Target, a bacterial DUF4162 domain-containing protein: MEEASQLCDRVAIIDKGKILMEGEPKKLVADNIGTEVVEIRLEDENQDAILEQLNEFNFTYERAGDTLYLFSNNGKELLHSIVDVKHTQLLHRPATMEDLFLKLTGRGLRE

Starting nanobody (numbered sequentially along the chain): QVQLVESGGGLVQAGDSLRLSCAASGRTVKFFAMGWFRQAPGKERERVASIFGIDSIPDYADSVKGRFTISRDNAKRTLYLQMNTLKPEDTAVYYCAASPSREYDYWGQGTQVTVSS

Modelled complex:
């Protein structure tokens, strides 16, 4: 199983037969990528411009397909900086174990 | 911006140990992946060791596995490489690197490690 449950006391993240992390799901997420995600899909697909615009903020990120995932403890500050950029999708949501897997491996679980 | 500064390199004899340090400044690197790379004369830069975050199992190049240990101290904003049982083949410039994603965007200037036989 390459996906972990949020309700387990302890989980392991495994990819290609190799254990990458082990611990309590919510703690792993909070300690390694943060608590919030901002997803953005741009009309012009210029993800590098967004990354440059945000270069003074505290975040990490991952690209998966045409979507840029921004990981932070403060998603509102990121949103406020990019609110006027033309996009086809913009979501602000809690981070999950699926996000941690994406950040560790570069691959989405449903791809 | 993130600045990375390596220290701890030097000239040692085969079998000796060295501990490299990498101090990070600027915005926080708490959630960044970090690693040590090296480049010997006439060779491509290669990954030596990397660590995703505080809870991840480190990954090592086969040539250093069992001899080198990467660790990080987020409170001190410092990445370490403990290098034991050094060999002449370990002679290189060692670079600290950090990544907000999967590609390392931030690099130090490097510290020379020279291992004589």
């Amino acid at each position: 199983m390459e996906e972990a449950s949020q309700l387990c006391d302890r989980v392991a993240i495994i990819d290609k037969g190799k254990i990458l992390m082990e611990g309590e799901p919510k703690k792993l997420v909070a300690d390694n990528i943060g608590t919030e995600v901002v997803e953005i899909r741009l009309e012009d697909e210029n993800q590098d411009a967004i990354l440059e615009q945000l270069n003074e903020f505290n975040f990490t990120y991952e690209r998966a397909g045409d979507t840029l995932y921004l990981f932070s403890n403060n998603g509102k500050e990121l949103l406020h900086s990019i609110v006027d950029v033309k996009h086809t999708q913009l979501l602000h949501r809690p981070a999950t174990m699926e996000d941690l897997f994406l950040k560790l491996t570069g691959r989405g679980l449903r791809e | 911006q993130v600045q990375l500064v390596e220290s701890g390199g030097g000239l040692v004899q085969a079998g000796d140990s060295l501990r490299l340090s990498c101090a990070a400044s600027g915005r926080t690197v708490k959630f960044f992946a970090m690693g040590w790379f090296r480049q010997a004369p006439g060779k491509e830069r290669e990954r030596v060791a990397s660590i995703f975050g505080i809870d991840s199992i480190p990954d090592y190049a086969d040539s250093v596995k069992g001899r080198f240990t990467i660790s990080r101290d987020n409170a001190k904003r410092t990445l370490y490489l403990q290098m034991n049982t050094l060999k002449p083949e370990d002679t290189a410039v060692y670079y600290c690197a950090a990544s907000p994603s999967r590609e390392y965007d931030y690099w130090g200037q490097g510290t020379q490690v020279t291992v004589s036989s």

All structures and binding effects here are computed predictions that only experiments could confirm.

Round 1 makes Phe31Leu and Phe52Leu in the starting nanobody, and the pair is disfavored by the calculation. In CDR1, Phe31 lies along target Asp31 through Gly34, while leucine reaches only Asn32 and Ile33. In CDR2, Phe52 spans target Met21, Asn32, Ile33, Lys103 and Leu104, while leucine keeps only Leu104. The smaller side chains probably cover too little surface. The starting design remains the template, the best design so far.

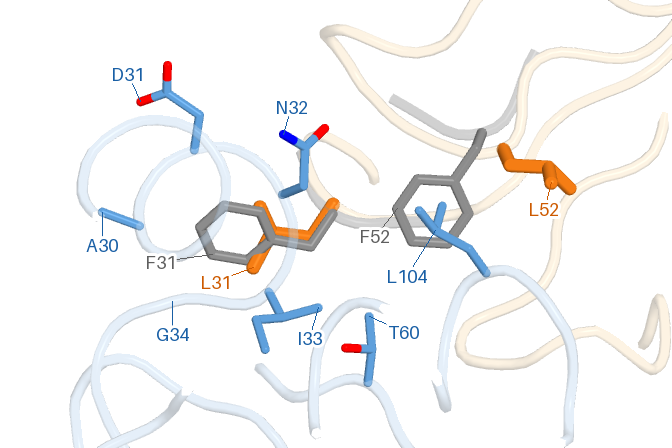
Phe31Leu and Phe52Leu near target Asn32, Ile33 and Leu104, with old side chains gray, new ones orange and target residues blue. Throughout, dashed lines are the polar contacts of just the one model drawn; only those that persist from model to model count as bonds in the text.

Round 2 tries Arg27Gly in CDR1, which the calculation disfavors. Arginine donates a hydrogen bond to the backbone of target Phe57, whereas glycine only grazes Asn58. Losing that tether and adding flexibility may loosen the loop, so Arg27 stays.

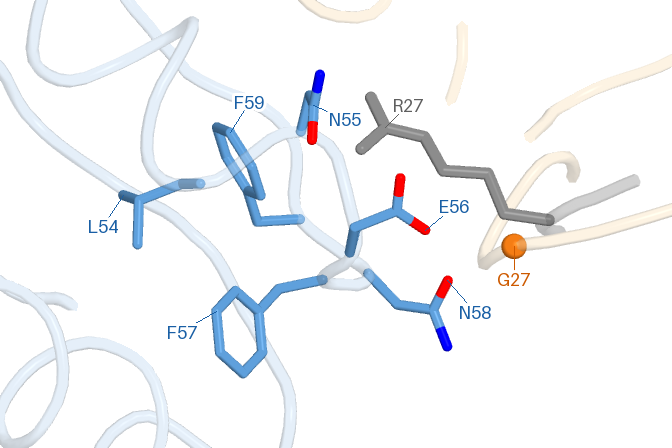
Arg27Gly beside target Phe57 and Asn58.

Round 3 combines Thr28Ser and Asp105Phe and is favored. Serine in CDR1 trades threonine's packing against target Asn58 for a backbone hydrogen bond to it. In CDR3, Asp105 hardly meets target Tyr61, but phenylalanine settles against Leu109, a suitable nonpolar partner. Either replacement could account for the gain, and both enter the template.

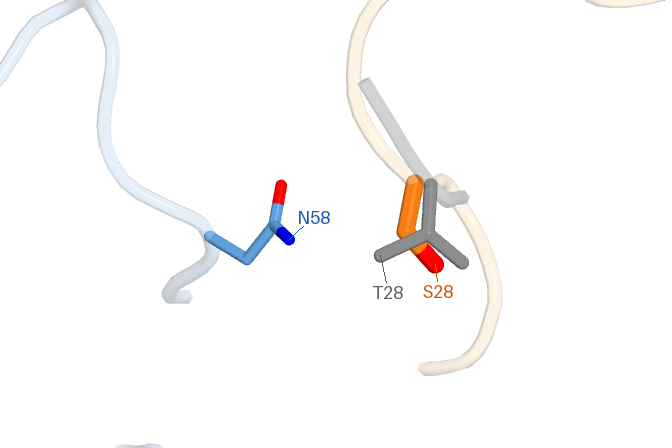
Thr28Ser beside target Asn58.

Round 4 brings Phe31Val, Phe32Asp, Gly53Gln and Asp55His, a strongly disfavored set. No reliable binding pose emerges. The replacements remove aromatic rings from target Asp31 through Gly34 and from Thr60, add bulk near Asn32, and replace an aspartate that hydrogen-bonds to Asn32. Their effects cannot be separated, and the template stands.

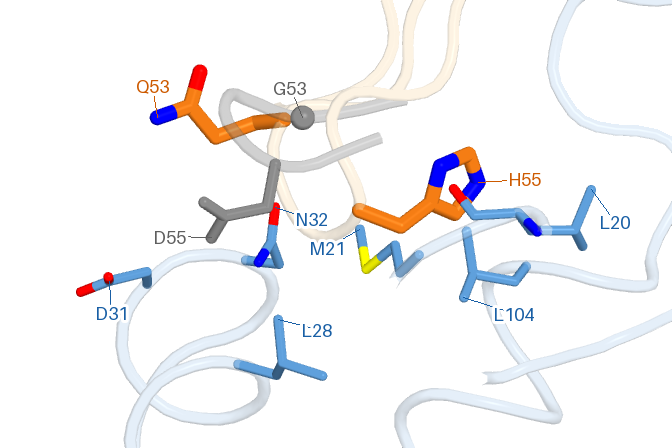
Asp55His and Gly53Gln near target Asp31 and Asn32, with the variant laid onto the earlier pose.

Round 5 tests Phe31Leu alone, and the calculation is essentially indifferent. Leucine gives up target Asp31, Gly34 and Asn73 but holds Asn32 and Ile33, which apparently suffices. This points to Phe52Leu as the costlier part of round 1, although the template has changed since. Phe31 stays for now.

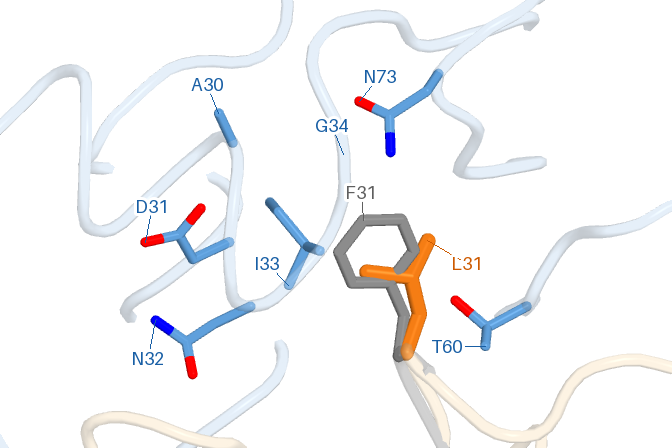
Phe31Leu against target Asn32 and Ile33.

In round 6, Ala33Val, Phe52Leu, Asp59Trp and Pro100Asn are heavily disfavored together. Val33 loses alanine's contact with target Leu109, and Trp59 finds no lasting partner. Leu52 reaches only target Leu20 and Leu104, abandoning most of the ring's patch. Asn100 in CDR3 preserves proline's backbone pairing with target Tyr61 but drops its bond to Lys103. The cost may be shared, and none is kept.

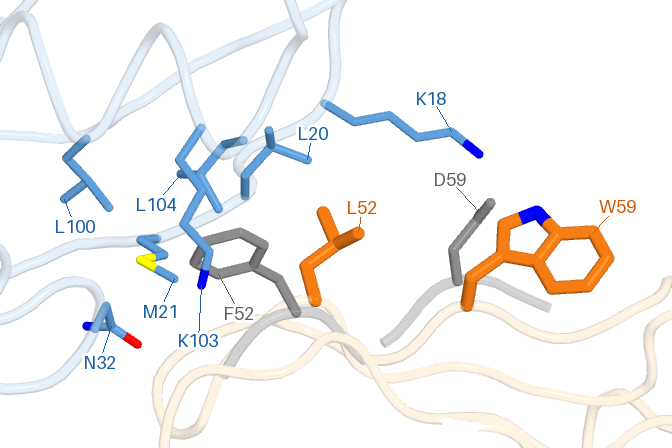
Phe52Leu and Asp59Trp near target Lys18, Leu20 and Leu104.

Round 7 pairs Ala97Val with Pro100Asp in CDR3, and the calculation strongly disfavors the result. The variant has no dependable pose. Ala97 only skims target Leu109, but Pro100 rests on Thr60 and Tyr61 and pairs with the Tyr61 backbone. Proline's rigidity may hold the loop against this strand, though the valine could also be responsible. Both are dropped.

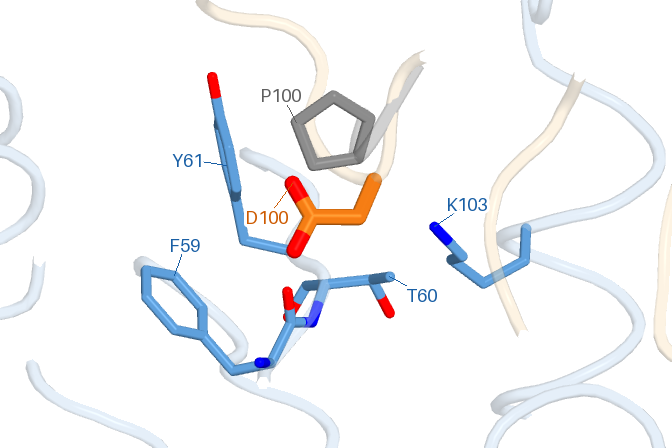
Pro100Asp near target Thr60 and Tyr61, with the variant laid onto the earlier pose.

Round 8, Phe31Gly, is strongly disfavored and set aside. Glycine merely brushes target Asn32 and Thr60, and the backbone hydrogen bonds from binder Ile54 and Asp55 to Asn32 disappear. Since leucine is tolerated, the position seems to need nonpolar bulk, though not necessarily a ring.

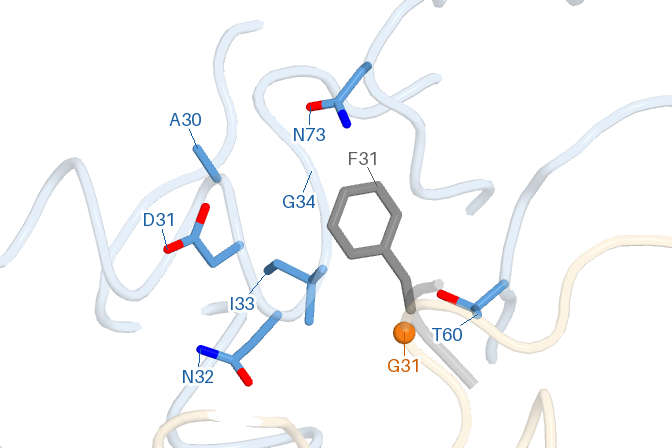
Phe31Gly near target Asn32 and Thr60.

Round 9 makes Asp59Leu in CDR2, which is also disfavored by a wide margin. No credible pose is found, although the template's aspartate only skirts target Lys18 and Arg110. A negative charge may suit these basic neighbors, and it forms a salt bridge with Lys18 in the starting design, but the present contacts do not explain so large an effect. Asp59 stays.

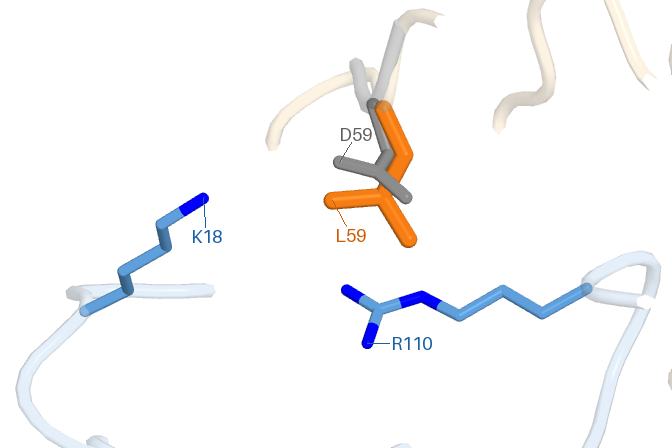
Asp59Leu near target Lys18 and Arg110, with the variant laid onto the earlier pose.

In round 10, the calculation disfavors Ser99Glu in CDR3. Both residues touch target Leu109, but a larger, charged group may sit poorly against leucine. More distant contacts also lapse, including the hydrogen bond from binder Arg27 to the target Phe59 backbone. Serine is retained.

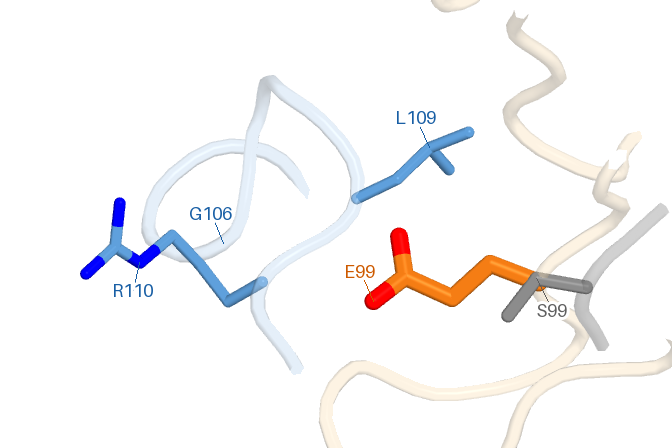
Ser99Glu beside target Leu109.

Round 11 introduces Phe31Ser, Ile54Tyr, Asp55Ile and Pro100Leu, and the combination is strongly disfavored. It cannot be placed on the target with confidence. The first three replacements alter residues gathered around target Asn32, and the last removes the proline facing Tyr61. Disturbing both regions is probably too much, and the template is unchanged.

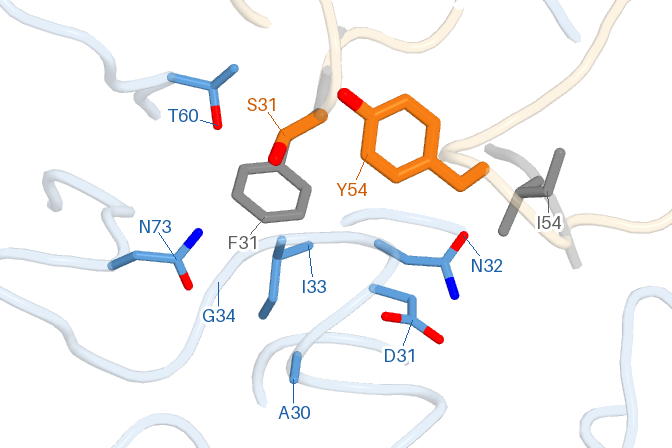
Phe31Ser and Ile54Tyr near target Asp31, Asn32 and Ile33.

Round 12 tries Arg27His, Ser28Ala, Met34Trp and Phe52Gly, which the calculation disfavors sharply, again without a trustworthy pose. The set shortens the side chain bonding to the target Phe57 and Phe59 backbones, alters the residue facing Asn58, adds bulk near Leu109 and strips the ring from Lys103 and Leu104. No single cause is isolated, and nothing carries forward.

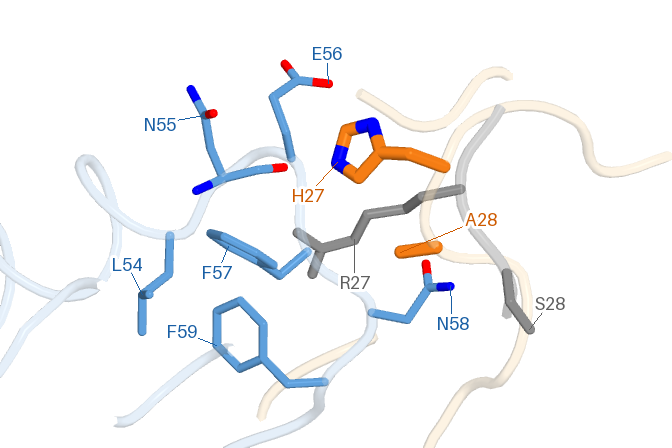
Arg27His and Ser28Ala along target Phe57 through Phe59, with the variant laid onto the earlier pose.

Round 13 makes Ser28Pro, Lys30Ser, Phe31Leu and Ile54Pro, and the calculation favors them. CDR1 gathers around target Asn58: Pro28 packs against it in place of a backbone hydrogen bond, Ser30 hydrogen-bonds to it where lysine had no steady partner, and Leu31 touches it along with Ile33. Pro54 exchanges a backbone bond to target Asn32 for packing against Asp31 and Asn32. The prolines may also stiffen their loops. Credit belongs to the set, which becomes the template.

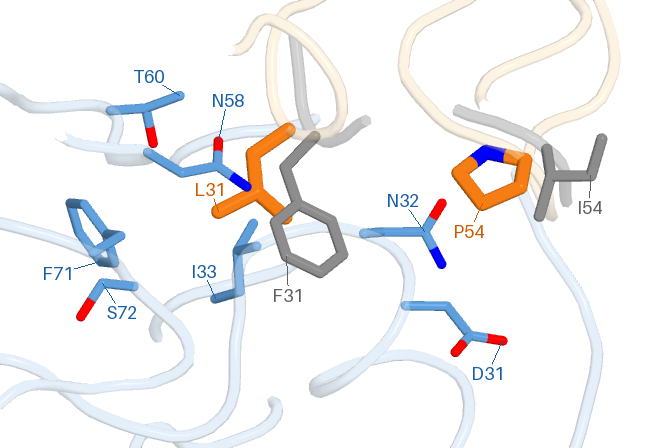
Phe31Leu and Ile54Pro near target Asp31, Asn32, Ile33 and Asn58.

Round 14 makes Asp55Asn in CDR2, and this too is favored. Aspartate forms a salt bridge with target Lys27 and hydrogen-bonds to Asn32, but sits close to the like-charged Asp31. Neutral asparagine gives up those bonds to pack against Asp31 and pair with its backbone, while binder Ser56 gains hydrogen bonds to Asp31 and Asn32. Relief of charge repulsion plausibly allows the new fit, and Asn55 joins the template.

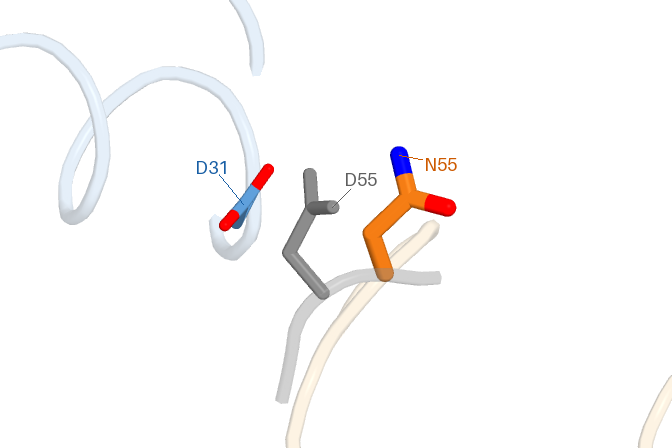
Asp55Asn beside target Asp31, with the old binder laid onto the new pose.

In round 15, Phe52Leu on its own is disfavored. The ring covers target Asn32, Lys103, Leu104 and Arg107, whereas leucine reaches only Leu104 and Arg110. Binder Asn55 also loses its backbone pairing with target Asp31. A broad, flat side chain seems better able to bridge these helical segments, so Phe52 stays.

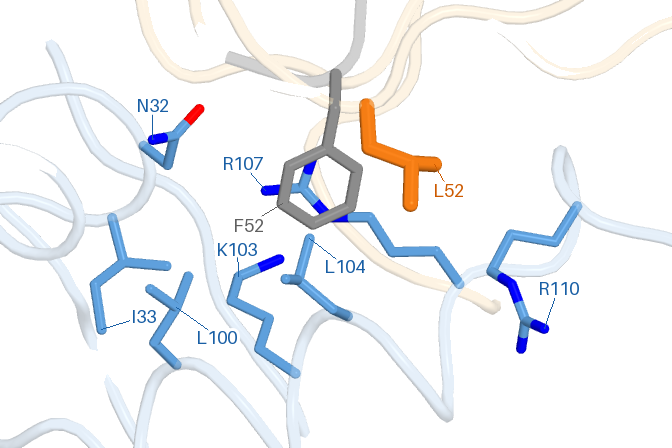
Phe52Leu among target Asn32, Lys103, Leu104, Arg107 and Arg110.

Round 16 combines Pro28Tyr, Ala33Val, Phe52Tyr and Pro100Asn, and the calculation strongly disfavors the group. No convincing pose remains. The prolines facing target Asn58 and Tyr61 are gone, position 33 grows near Leu109, and the ring beside Leu104 gains a hydroxyl. This says little about tyrosine at 52 by itself, and the template holds.

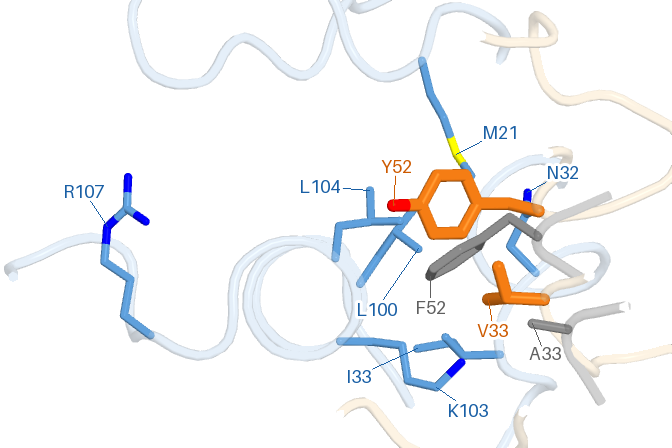
Phe52Tyr and Ala33Val near target Lys103, Leu104 and Arg107.

Round 17, Leu31Asn with Tyr104Ile, is heavily disfavored and discarded. Asn31 keeps leucine's contact with target Asn58 but loses Ser72, and binder Ser56 no longer hydrogen-bonds to target Asn32. Position 104 in CDR3 only grazes target Tyr61 with either side chain. A polar residue at 31 may be the problem, though the tyrosine could matter for loop shape.

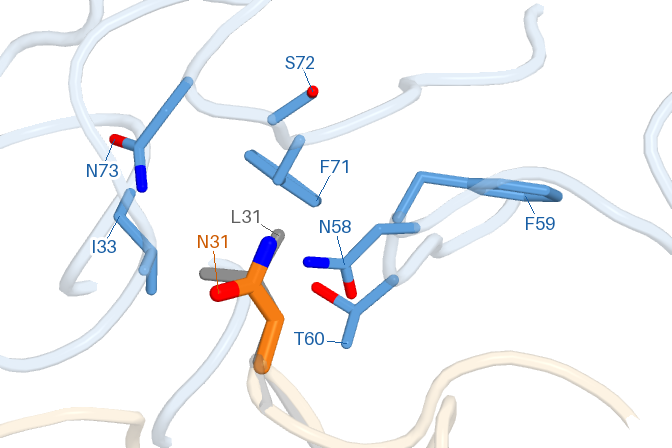
Leu31Asn near target Asn58 and Ser72.

Round 18 makes Val29Ile, Leu31Asn, Ala33Ile and Phe105Arg, which the calculation disfavors by a large margin. The pose shifts, and neither isoleucine holds a steady target contact. Asn31 leaves target Asn58 and Ser72 for Asn32 and Lys103, while Arg105 loses phenylalanine's packing against Gly108 and Leu109. Binder Ser30 and Pro54 lose their partners too. Lost nonpolar anchoring may explain the shift, and the template stays.

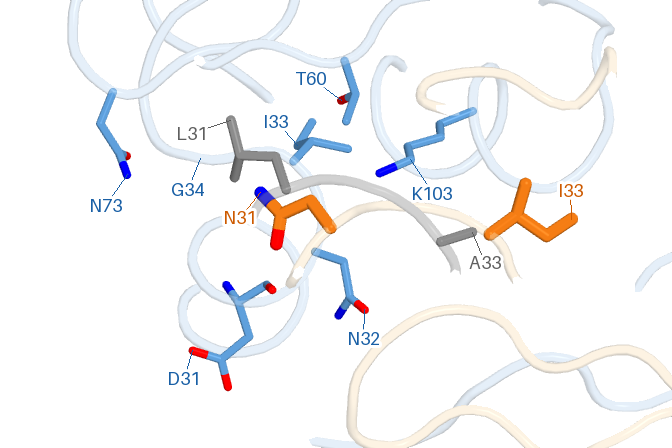
Leu31Asn and Ala33Ile near target Asn32, Ile33 and Lys103.

The best design is the round 14 template, strongly favored over the start and with a confidently predicted interface. It carries Thr28Pro, Lys30Ser, Phe31Leu, Ile54Pro, Asp55Asn and Asp105Phe.

Final nanobody: QVQLVESGGGLVQAGDSLRLSCAASGRPVSLFAMGWFRQAPGKERERVASIFGPNSIPDYADSVKGRFTISRDNAKRTLYLQMNTLKPEDTAVYYCAASPSREYFYWGQGTQVTVSS

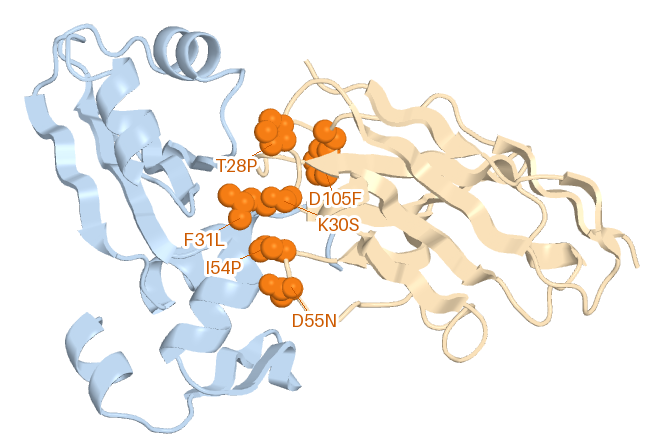
The final complex, with the target pale blue, the binder pale orange and side chains that differ from the start as orange spheres.

The predictions favor a binder that holds several patches of this target at once. In CDR1, they favor Arg27 bonding to the target Phe57 and Phe59 backbones and a sizable nonpolar residue at 31, with Pro28 and Ser30 around target Asn58 supported as part of a set. In CDR2, they favor phenylalanine at 52 against target Asn32, Lys103 and Leu104, neutral asparagine at 55 beside target Asp31, and retention of Asp59. In CDR3, the favored design has Pro100 through Glu103 along target Tyr61 to Arg63, with salt bridges from Arg102 to Glu62 and from Glu103 to Arg63, while Phe105 covers target Leu109.

The calculation argues against glycine at 27 or 31, leucine at 52 or 59, aspartate at 55 and glutamate at 99. Polar residues at 31, larger residues at 33 and replacements of Pro100 also fare poorly, though they appear only alongside other changes.